# Nanobody substitutions against putative regulatory protein A2X58_05315

The target is the bacterial putative regulatory protein A2X58_05315.

Target sequence: MLNNIVNIGYGNMVMAAKVVAVLSPDSAPMRRLKDEAKERKMLIDATQGRKTRAIIITDSDHIILSAVQVETLMQRFSSREDE

Starting nanobody, numbered sequentially: QVQLQESGGGLVQAGGSLRLSCAASGNLSSFKFVGWYRQAPGKEREFVAGILTRRITLYADSVKGRFTISRDNAKNTVYLQMNSLKPEDTAVYYCAVARLFNEDDLGIIDYWGQGTQVTVSS

Folding the sequences together gives this model.
């Protein structure tokens, strides 16, 4: 995977190499995960107040909320190099 | 290259326990996700449990409270402890690793194991 920087909405950028998962926000496990991250000050809200459409998990245990759809983010995070 | 080999499957009566192991070879340092999937005959392969980070693990609702995933980095091995087994848990269990995880996208998995059969009789 190249060292891609990926737009996760509103000019917010993240290094693809730091991202572990992109998940739907609509399940009960994800609500609990968000609450725990907020309590630990590990929640980053990149939605600009819009509806959360994806949850991004980093290898540093941060949870990032994005208003970009999961499918779109997955396309952006997928390696441009074939492996 | 990465190779994954599952072991520990078998026949067990309902209510019983099994521990699955996944021995990995090769360089796993770039693979952030490691986990277990399962596939019953005639059904789609489904997520069971995964380790995303040191602090974050996920479980399918159907196994939460009964199954525990763990990792031994020194042995390069991932385990799935399965307690209170039900006939509905009967499936081939697969170890999987990926650089990026989404539970609904099997195509994102970089390497699969060969699978180990778990059969739970009533």
């Amino acid at each position: 995977m190249l060292n891609n920087i990926v737009n996760i909405g509103y000019g917010n950028m993240v290094m693809a190499a730091k991202v572990v998962a992109v998940l739907s926000p609509d399940s009960a496990p994800m609500r609990r995960l968000k609450d725990e991250a907020k309590e630990r000050k590990m929640l980053i809200d990149a939605t600009q107040g819009r509806k959360t459409r994806a949850i991004i998990i980093t290898d540093s245990d941060h949870i990032i909320l994005s208003a970009v759809q999961v499918e779109t983010l997955m396309q952006r995070f997928s390696s441009r190099e074939d492996e | 290259q990465v190779q994954l080999q599952e072991s520990g499957g078998g026949l067990v009566q309902a209510g019983g326990s099994l521990r699955l192991s996944c021995a990995a070879s090769g360089n796993l340092s770039s693979f952030k996700f490691v986990g277990w999937y399962r596939q019953a005959p005639g059904k789609e392969r489904e997520f069971v449990a995964g380790i995303l980070t040191r602090r974050i693990t996920l479980y399918a609702d159907s196994v939460k409270g009964r199954f525990t995933i763990s990792r031994d980095n020194a042995k390069n091995t991932v385990y799935l402890q399965m307690n209170s087994l039900k006939p509905e848990d009967t499936a081939v269990y697969y170890c999987a690793v990926a650089r990026l995880f989404n539970e609904d996208d099997l195509g994102i998995i970089d390497y699969w194991g060969q699978g180990t059969q778990v059969t739970v009789s009533s």

All structures and outcomes here are computed predictions, untested by experiment.

## F101V

The binder's Phe101, in CDR3, lies against target Ala21 and Leu23, while its backbone hydrogen-bonds to Val20 and Val22 on the same strand. F101V makes predicted binding far weaker. No reliable pose emerges; valine is probably too small to replace the ring's nonpolar surface.

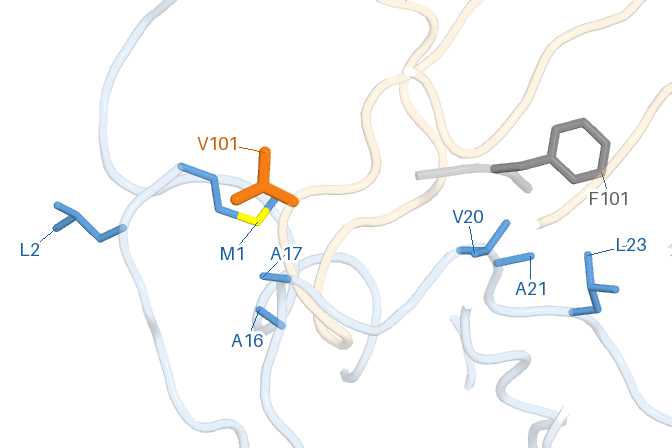
F101V overlaid on the earlier pose near target Val20, Ala21 and Leu23, with the old side chain gray, the new one orange and target residues blue. Dashes in these pictures mark polar contacts in a single prediction; the text counts only contacts that most of the models share.

## L52M and F101N

The binder's Leu52, in CDR2, touches target Val20 and Ala21, on the strand that Phe101 grips. Incorporating L52M and F101N is predicted to reduce affinity sharply. The binder cannot be placed confidently. Small, polar asparagine seems ill suited to this nonpolar patch, though methionine may share the blame.

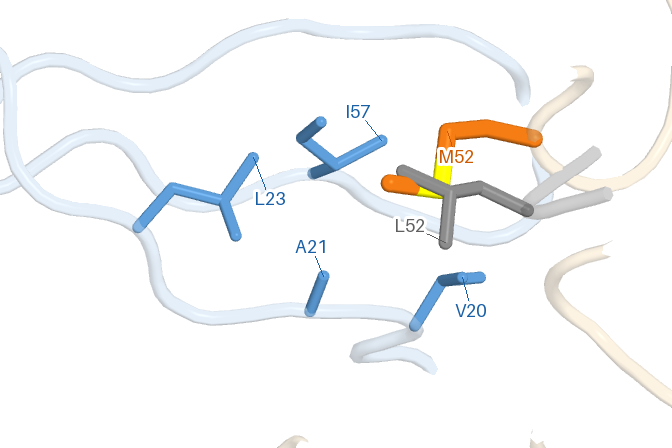
L52M near target Val20, Ala21, Leu23 and Ile57.

## T53S and F101W

The binder's Thr53, in CDR2, hydrogen-bonds to target Asp61, and Phe101 covers Ala21 and Leu23. Following T53S and F101W, the modelled complex is more stable, and this variant becomes the current lead.

Ser53 keeps the hydrogen bond and settles against target Asp59 and Asp61, while Trp101 preserves phenylalanine's contacts. Binder Arg54 and Arg55 gain backbone hydrogen bonds to Asp61, and Leu52 reaches target Ile57. A closer CDR2 fit or the broader ring could explain the gain.

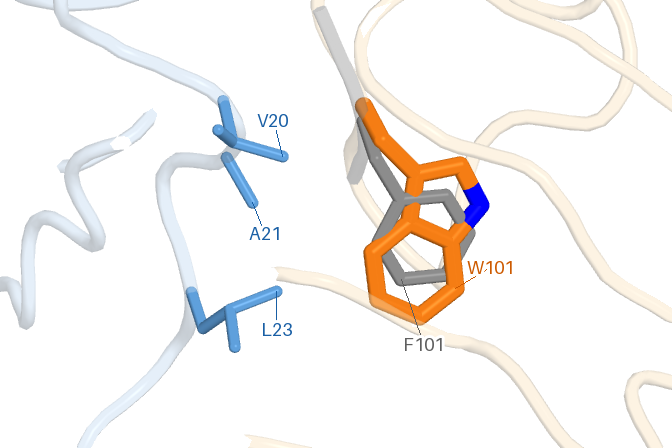
F101W beside target Val20, Ala21 and Leu23.

## I56G and L58R

In CDR2, the binder's Ile56 contacts target Leu33, Ile57, Asp61 and Ile63, and Leu58 contacts Met30. The paired substitutions I56G and L58R greatly weaken predicted binding. The pose becomes uncertain. Glycine removes a side chain from a largely hydrophobic site and arginine brings charge to a nonpolar contact, so either could be responsible.

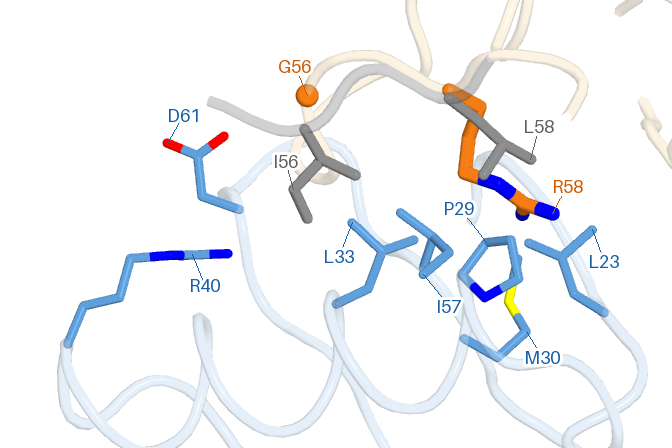
I56G and L58R overlaid on the earlier pose near target Met30, Leu33 and Ile57.

## N102W

The binder's Asn102, in CDR3, hydrogen-bonds to the backbone of target Val22 and touches helical Met74. For the binder carrying N102W, predicted association is disfavored relative to the current lead. Trp102 still meets Met74, but the hydrogen bond is gone, and extra bulk apparently does not compensate.

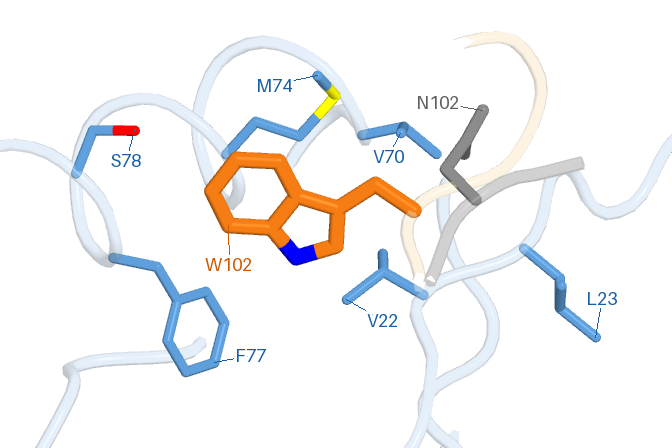
N102W near target Val22 and Met74.

## S53K and I56M

The binder's Ser53 sits against target Asp59 and Asp61, hydrogen-bonding to the latter, while Ile56 occupies the site around Leu33, Ile57 and Ile63. Against the target, the S53K and I56M variant is predicted to perform far worse than the current lead.

Lys53 touches only Asp59, and Met56 loses Ile63. The binder's Lys32 salt bridge to Asp59 disappears, as do the backbone bonds from Arg54 and Arg55 to Asp61. Positive charge might seem suited to these aspartates, but the longer side chains may disturb the loop's fit.

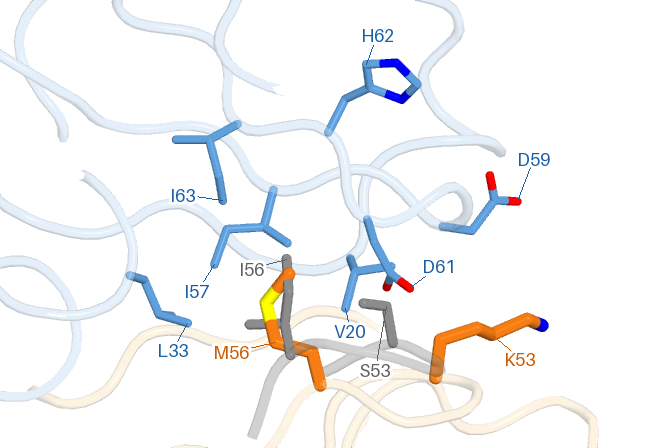
S53K and I56M near target Ile57, Asp59, Asp61 and Ile63.

## K32N

The binder's Lys32, in CDR1, forms a salt bridge with target Asp59, hydrogen-bonds to the backbone of Ala17 and touches Val20. K32N makes predicted binding much weaker. Asn32 retains only Val20, and binder Ser53 loses its packing against both aspartates despite a new bond to Asp59's backbone. Asparagine likely lacks the necessary charge and reach.

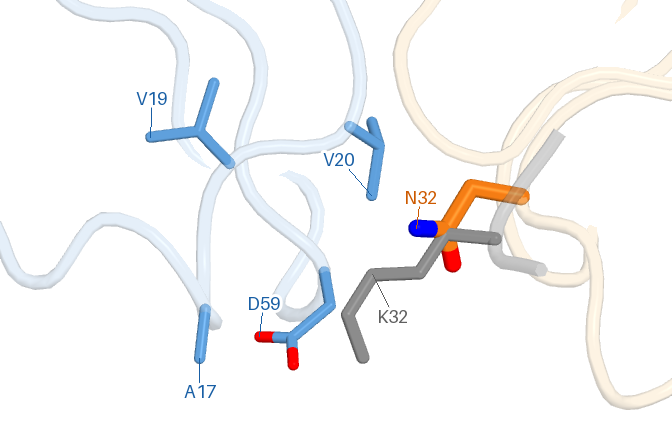
K32N near target Ala17, Val20 and Asp59.

## W101F and N102S

The binder's Trp101 and Asn102 both bond to the backbone of the target's Val20–Leu23 strand, with Trp101 covering Ala21 and Leu23 and Asn102 touching Met74. Incorporating W101F and N102S is expected to lower affinity substantially.

Both new residues keep these contacts, although binder Leu52 loses target Ile57 and Ser53 loses its packing on Asp59. Smaller side chains may fill the interface less well, but the contacts do not explain so large a drop.

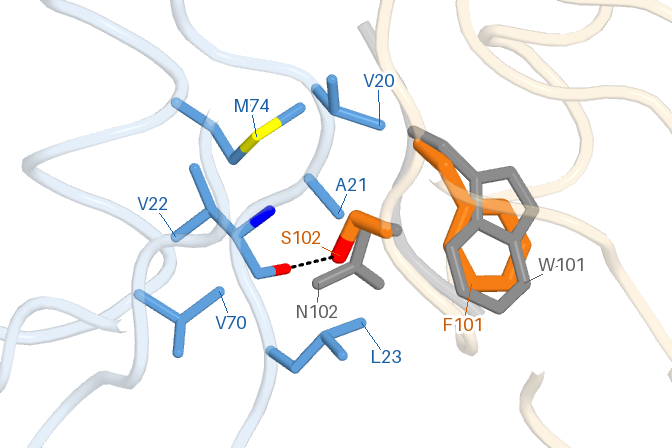
W101F and N102S near target Ala21, Val22, Leu23 and Met74.

## L52Q and L100P

The binder's Leu52 touches target Val20 and Ile57, and Leu100, in CDR3, nestles among Val19, Met74 and Phe77. Following L52Q and L100P, the modelled complex is far less stable. No dependable pose is found. Glutamine adds polarity at a hydrophobic contact, and proline may distort the backbone next to Trp101; their effects cannot be separated.

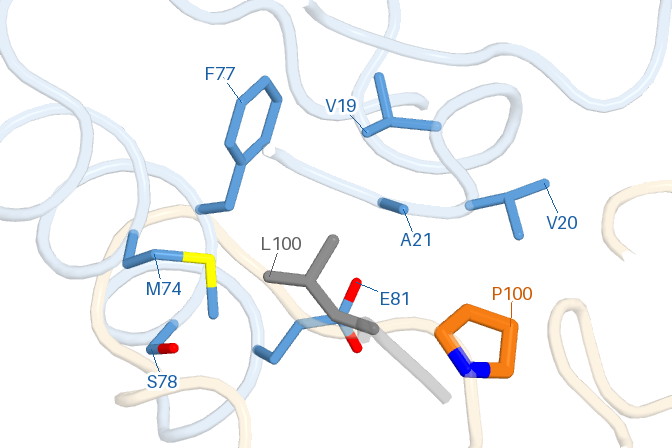
L100P overlaid on the earlier pose near target Val19, Met74 and Phe77.

## K32Q and I56V

The binder's Lys32 pairs with target Asp59 and bonds to Ala17, while Ile56 touches Leu33, Ile57, Asp61 and Ile63. Together, K32Q and I56V markedly weaken predicted binding. Gln32 touches only Val20, and Val56 no longer reaches Asp61 or Ile63. As with K32N, losing the charge is a plausible cause, and thinner packing may add to it.

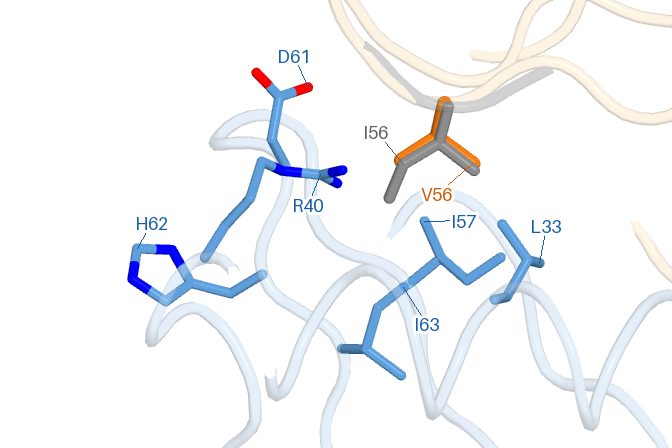
I56V near target Leu33, Ile57, Asp61 and Ile63.

## L100V

The binder's Leu100 bridges target Val19 and the helical residues Met74 and Phe77. With L100V, predicted association is less favorable than for the current lead. Val100 keeps both helix contacts but trades Val19 for Ala21. The site seems to prefer leucine's longer reach.

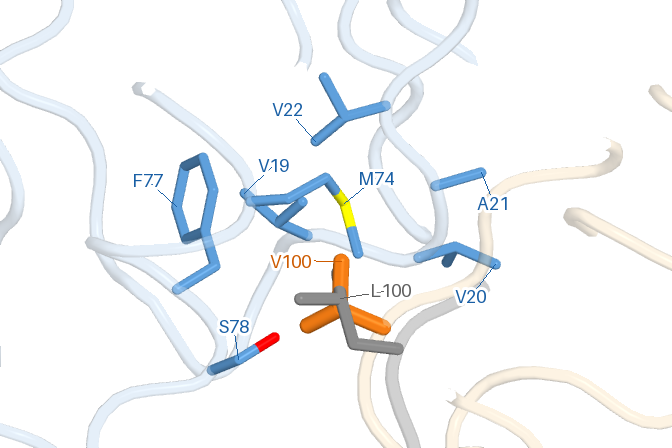
L100V near target Val19, Ala21, Met74 and Phe77.

## S53G and W101I

The binder's Ser53 hydrogen-bonds to target Asp61, and Trp101 lies over Ala21 and Leu23. The S53G and W101I variant is predicted to perform much worse than the current lead. Its placement is unreliable. Losing the hydroxyl could matter, and isoleucine, like valine earlier, may be a poor substitute for an aromatic ring.

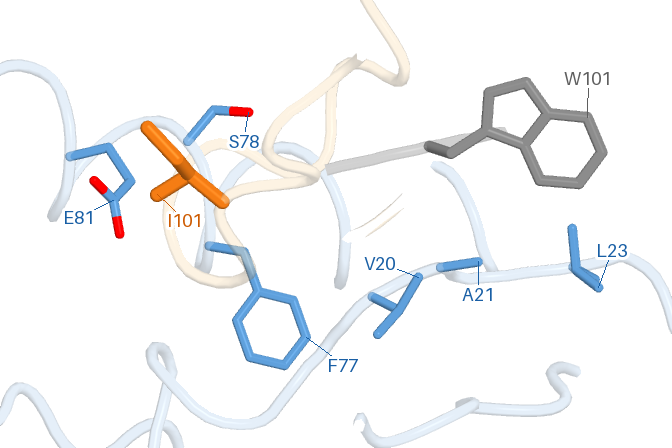
W101I overlaid on the earlier pose near target Val20, Ala21 and Leu23.

## R55K and E103M

The binder's Arg55, in CDR2, rests against target Asp61 and bonds to it through the backbone, while Glu103, in CDR3, only grazes Leu23. R55K with E103M makes predicted binding stronger, and the variant becomes the current lead.

Lys55 keeps arginine's contacts, Met103 brushes target Leu23 and Met30, and binder Leu58 gains Leu33. Removing a charge beside nonpolar residues may help, but these modest changes do not single out either substitution.

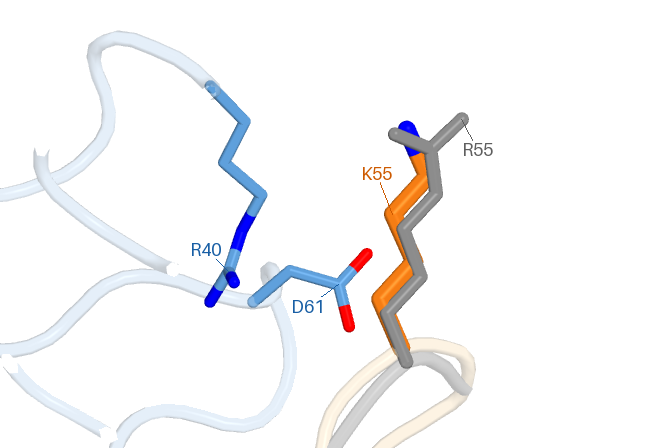
R55K near target Arg40 and Asp61.

## R54Y and L100Q

The binder's Arg54, in CDR2, makes a backbone hydrogen bond to target Asp61, and in this lead Leu100 contacts Ala21, Met74 and Phe77. Incorporating R54Y and L100Q is predicted to reduce affinity greatly. No convincing pose remains. Polar glutamine probably suits the hydrophobic site poorly, though losing arginine near the target's aspartates may also count.

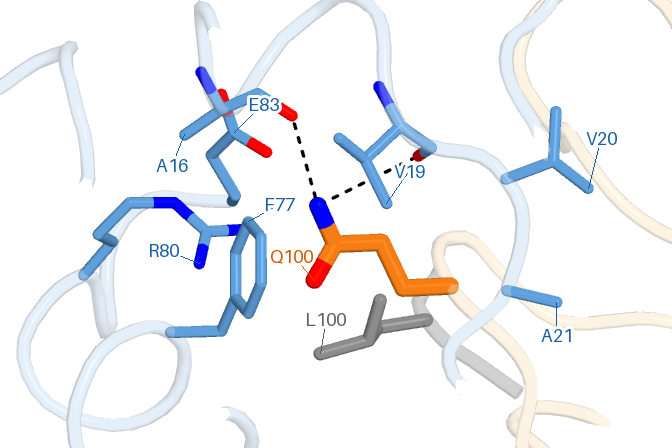
L100Q near target Val19, Ala21 and Phe77.

## Y59W

The binder's Tyr59, at the end of CDR2, makes only glancing contact with target Pro29 and Arg32. Following Y59W, the modelled complex is more stable, so the substitution joins the current lead.

Trp59 rests against target Arg32, where a broad aromatic face likely suits the long, charged side chain. Binder Thr57 gains a backbone hydrogen bond to that arginine, and binder Lys64 no longer sits near its like charge. The binder's Met103 now touches target Ser27, and Asp104 hydrogen-bonds to it. These gains apparently outweigh Ile56 losing target Leu33 and Leu58 losing Met30.

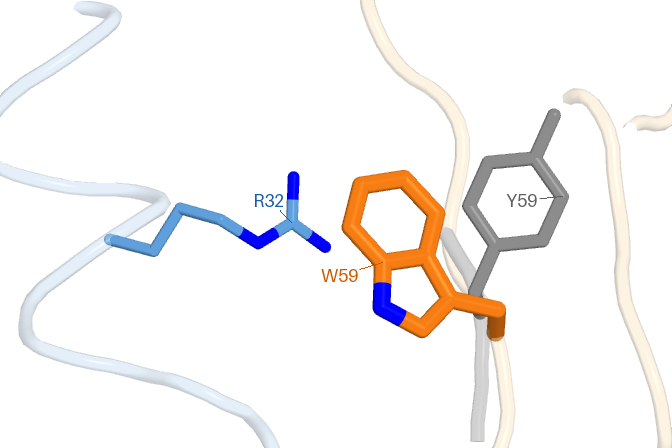
Y59W beside target Arg32.

## R99G

The binder's Arg99, in CDR3, has only faint contact with target Val19 and Val20. The substitution R99G severely weakens predicted binding. The pose is no longer trustworthy. Direct contacts do not explain this; glycine may loosen the loop that presents Leu100 and Trp101.

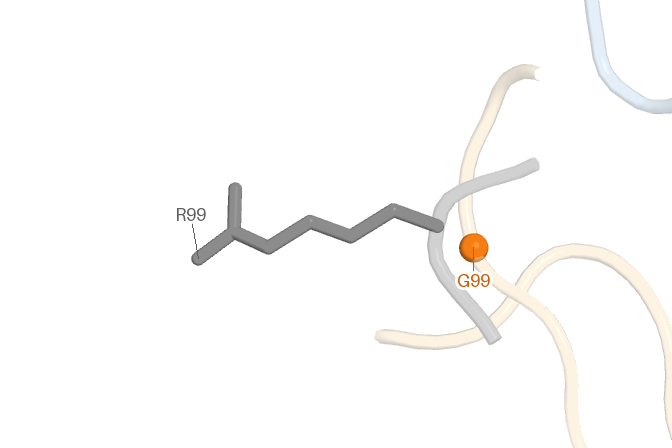
R99G, with no target residue close enough to be drawn.

## The final design

The best design carries T53S, R55K, Y59W, F101W and E103M. Its predicted binding is far better than the starting nanobody's, and its interface is modelled with confidence.

Final sequence: QVQLQESGGGLVQAGGSLRLSCAASGNLSSFKFVGWYRQAPGKEREFVAGILSRKITLWADSVKGRFTISRDNAKNTVYLQMNSLKPEDTAVYYCAVARLWNMDDLGIIDYWGQGTQVTVSS

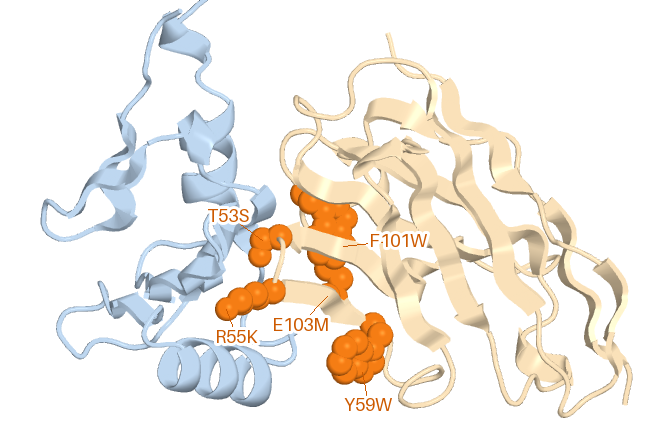
The final complex, with the target pale blue, the binder pale orange and side chains that differ from the start as orange spheres.

## What this target wants from a binder

The predictions favor a CDR3 that pairs with the backbone of the target's Val20–Leu23 strand and covers the neighboring hydrophobic surface. That means leucine at binder position 100 against Met74 and Phe77, a large aromatic at 101, and asparagine at 102 bonding to Val22.

Around target Asp59 and Asp61, they favor lysine at binder position 32, a small hydroxyl side chain at 53, and backbone hydrogen bonds from 54 and 55. Binder Leu52, Ile56 and Leu58 supply nonpolar packing, although each was changed only alongside another substitution. Tryptophan at binder position 59 is favored against target Arg32.

The predictions disfavor neutralizing binder Lys32, shortening Leu100, removing the ring at 101, or putting tryptophan at 102. Variants that bring polar residues into the hydrophobic contacts also fare poorly, as does every variant introducing glycine or proline, even at position 99, which hardly meets the target.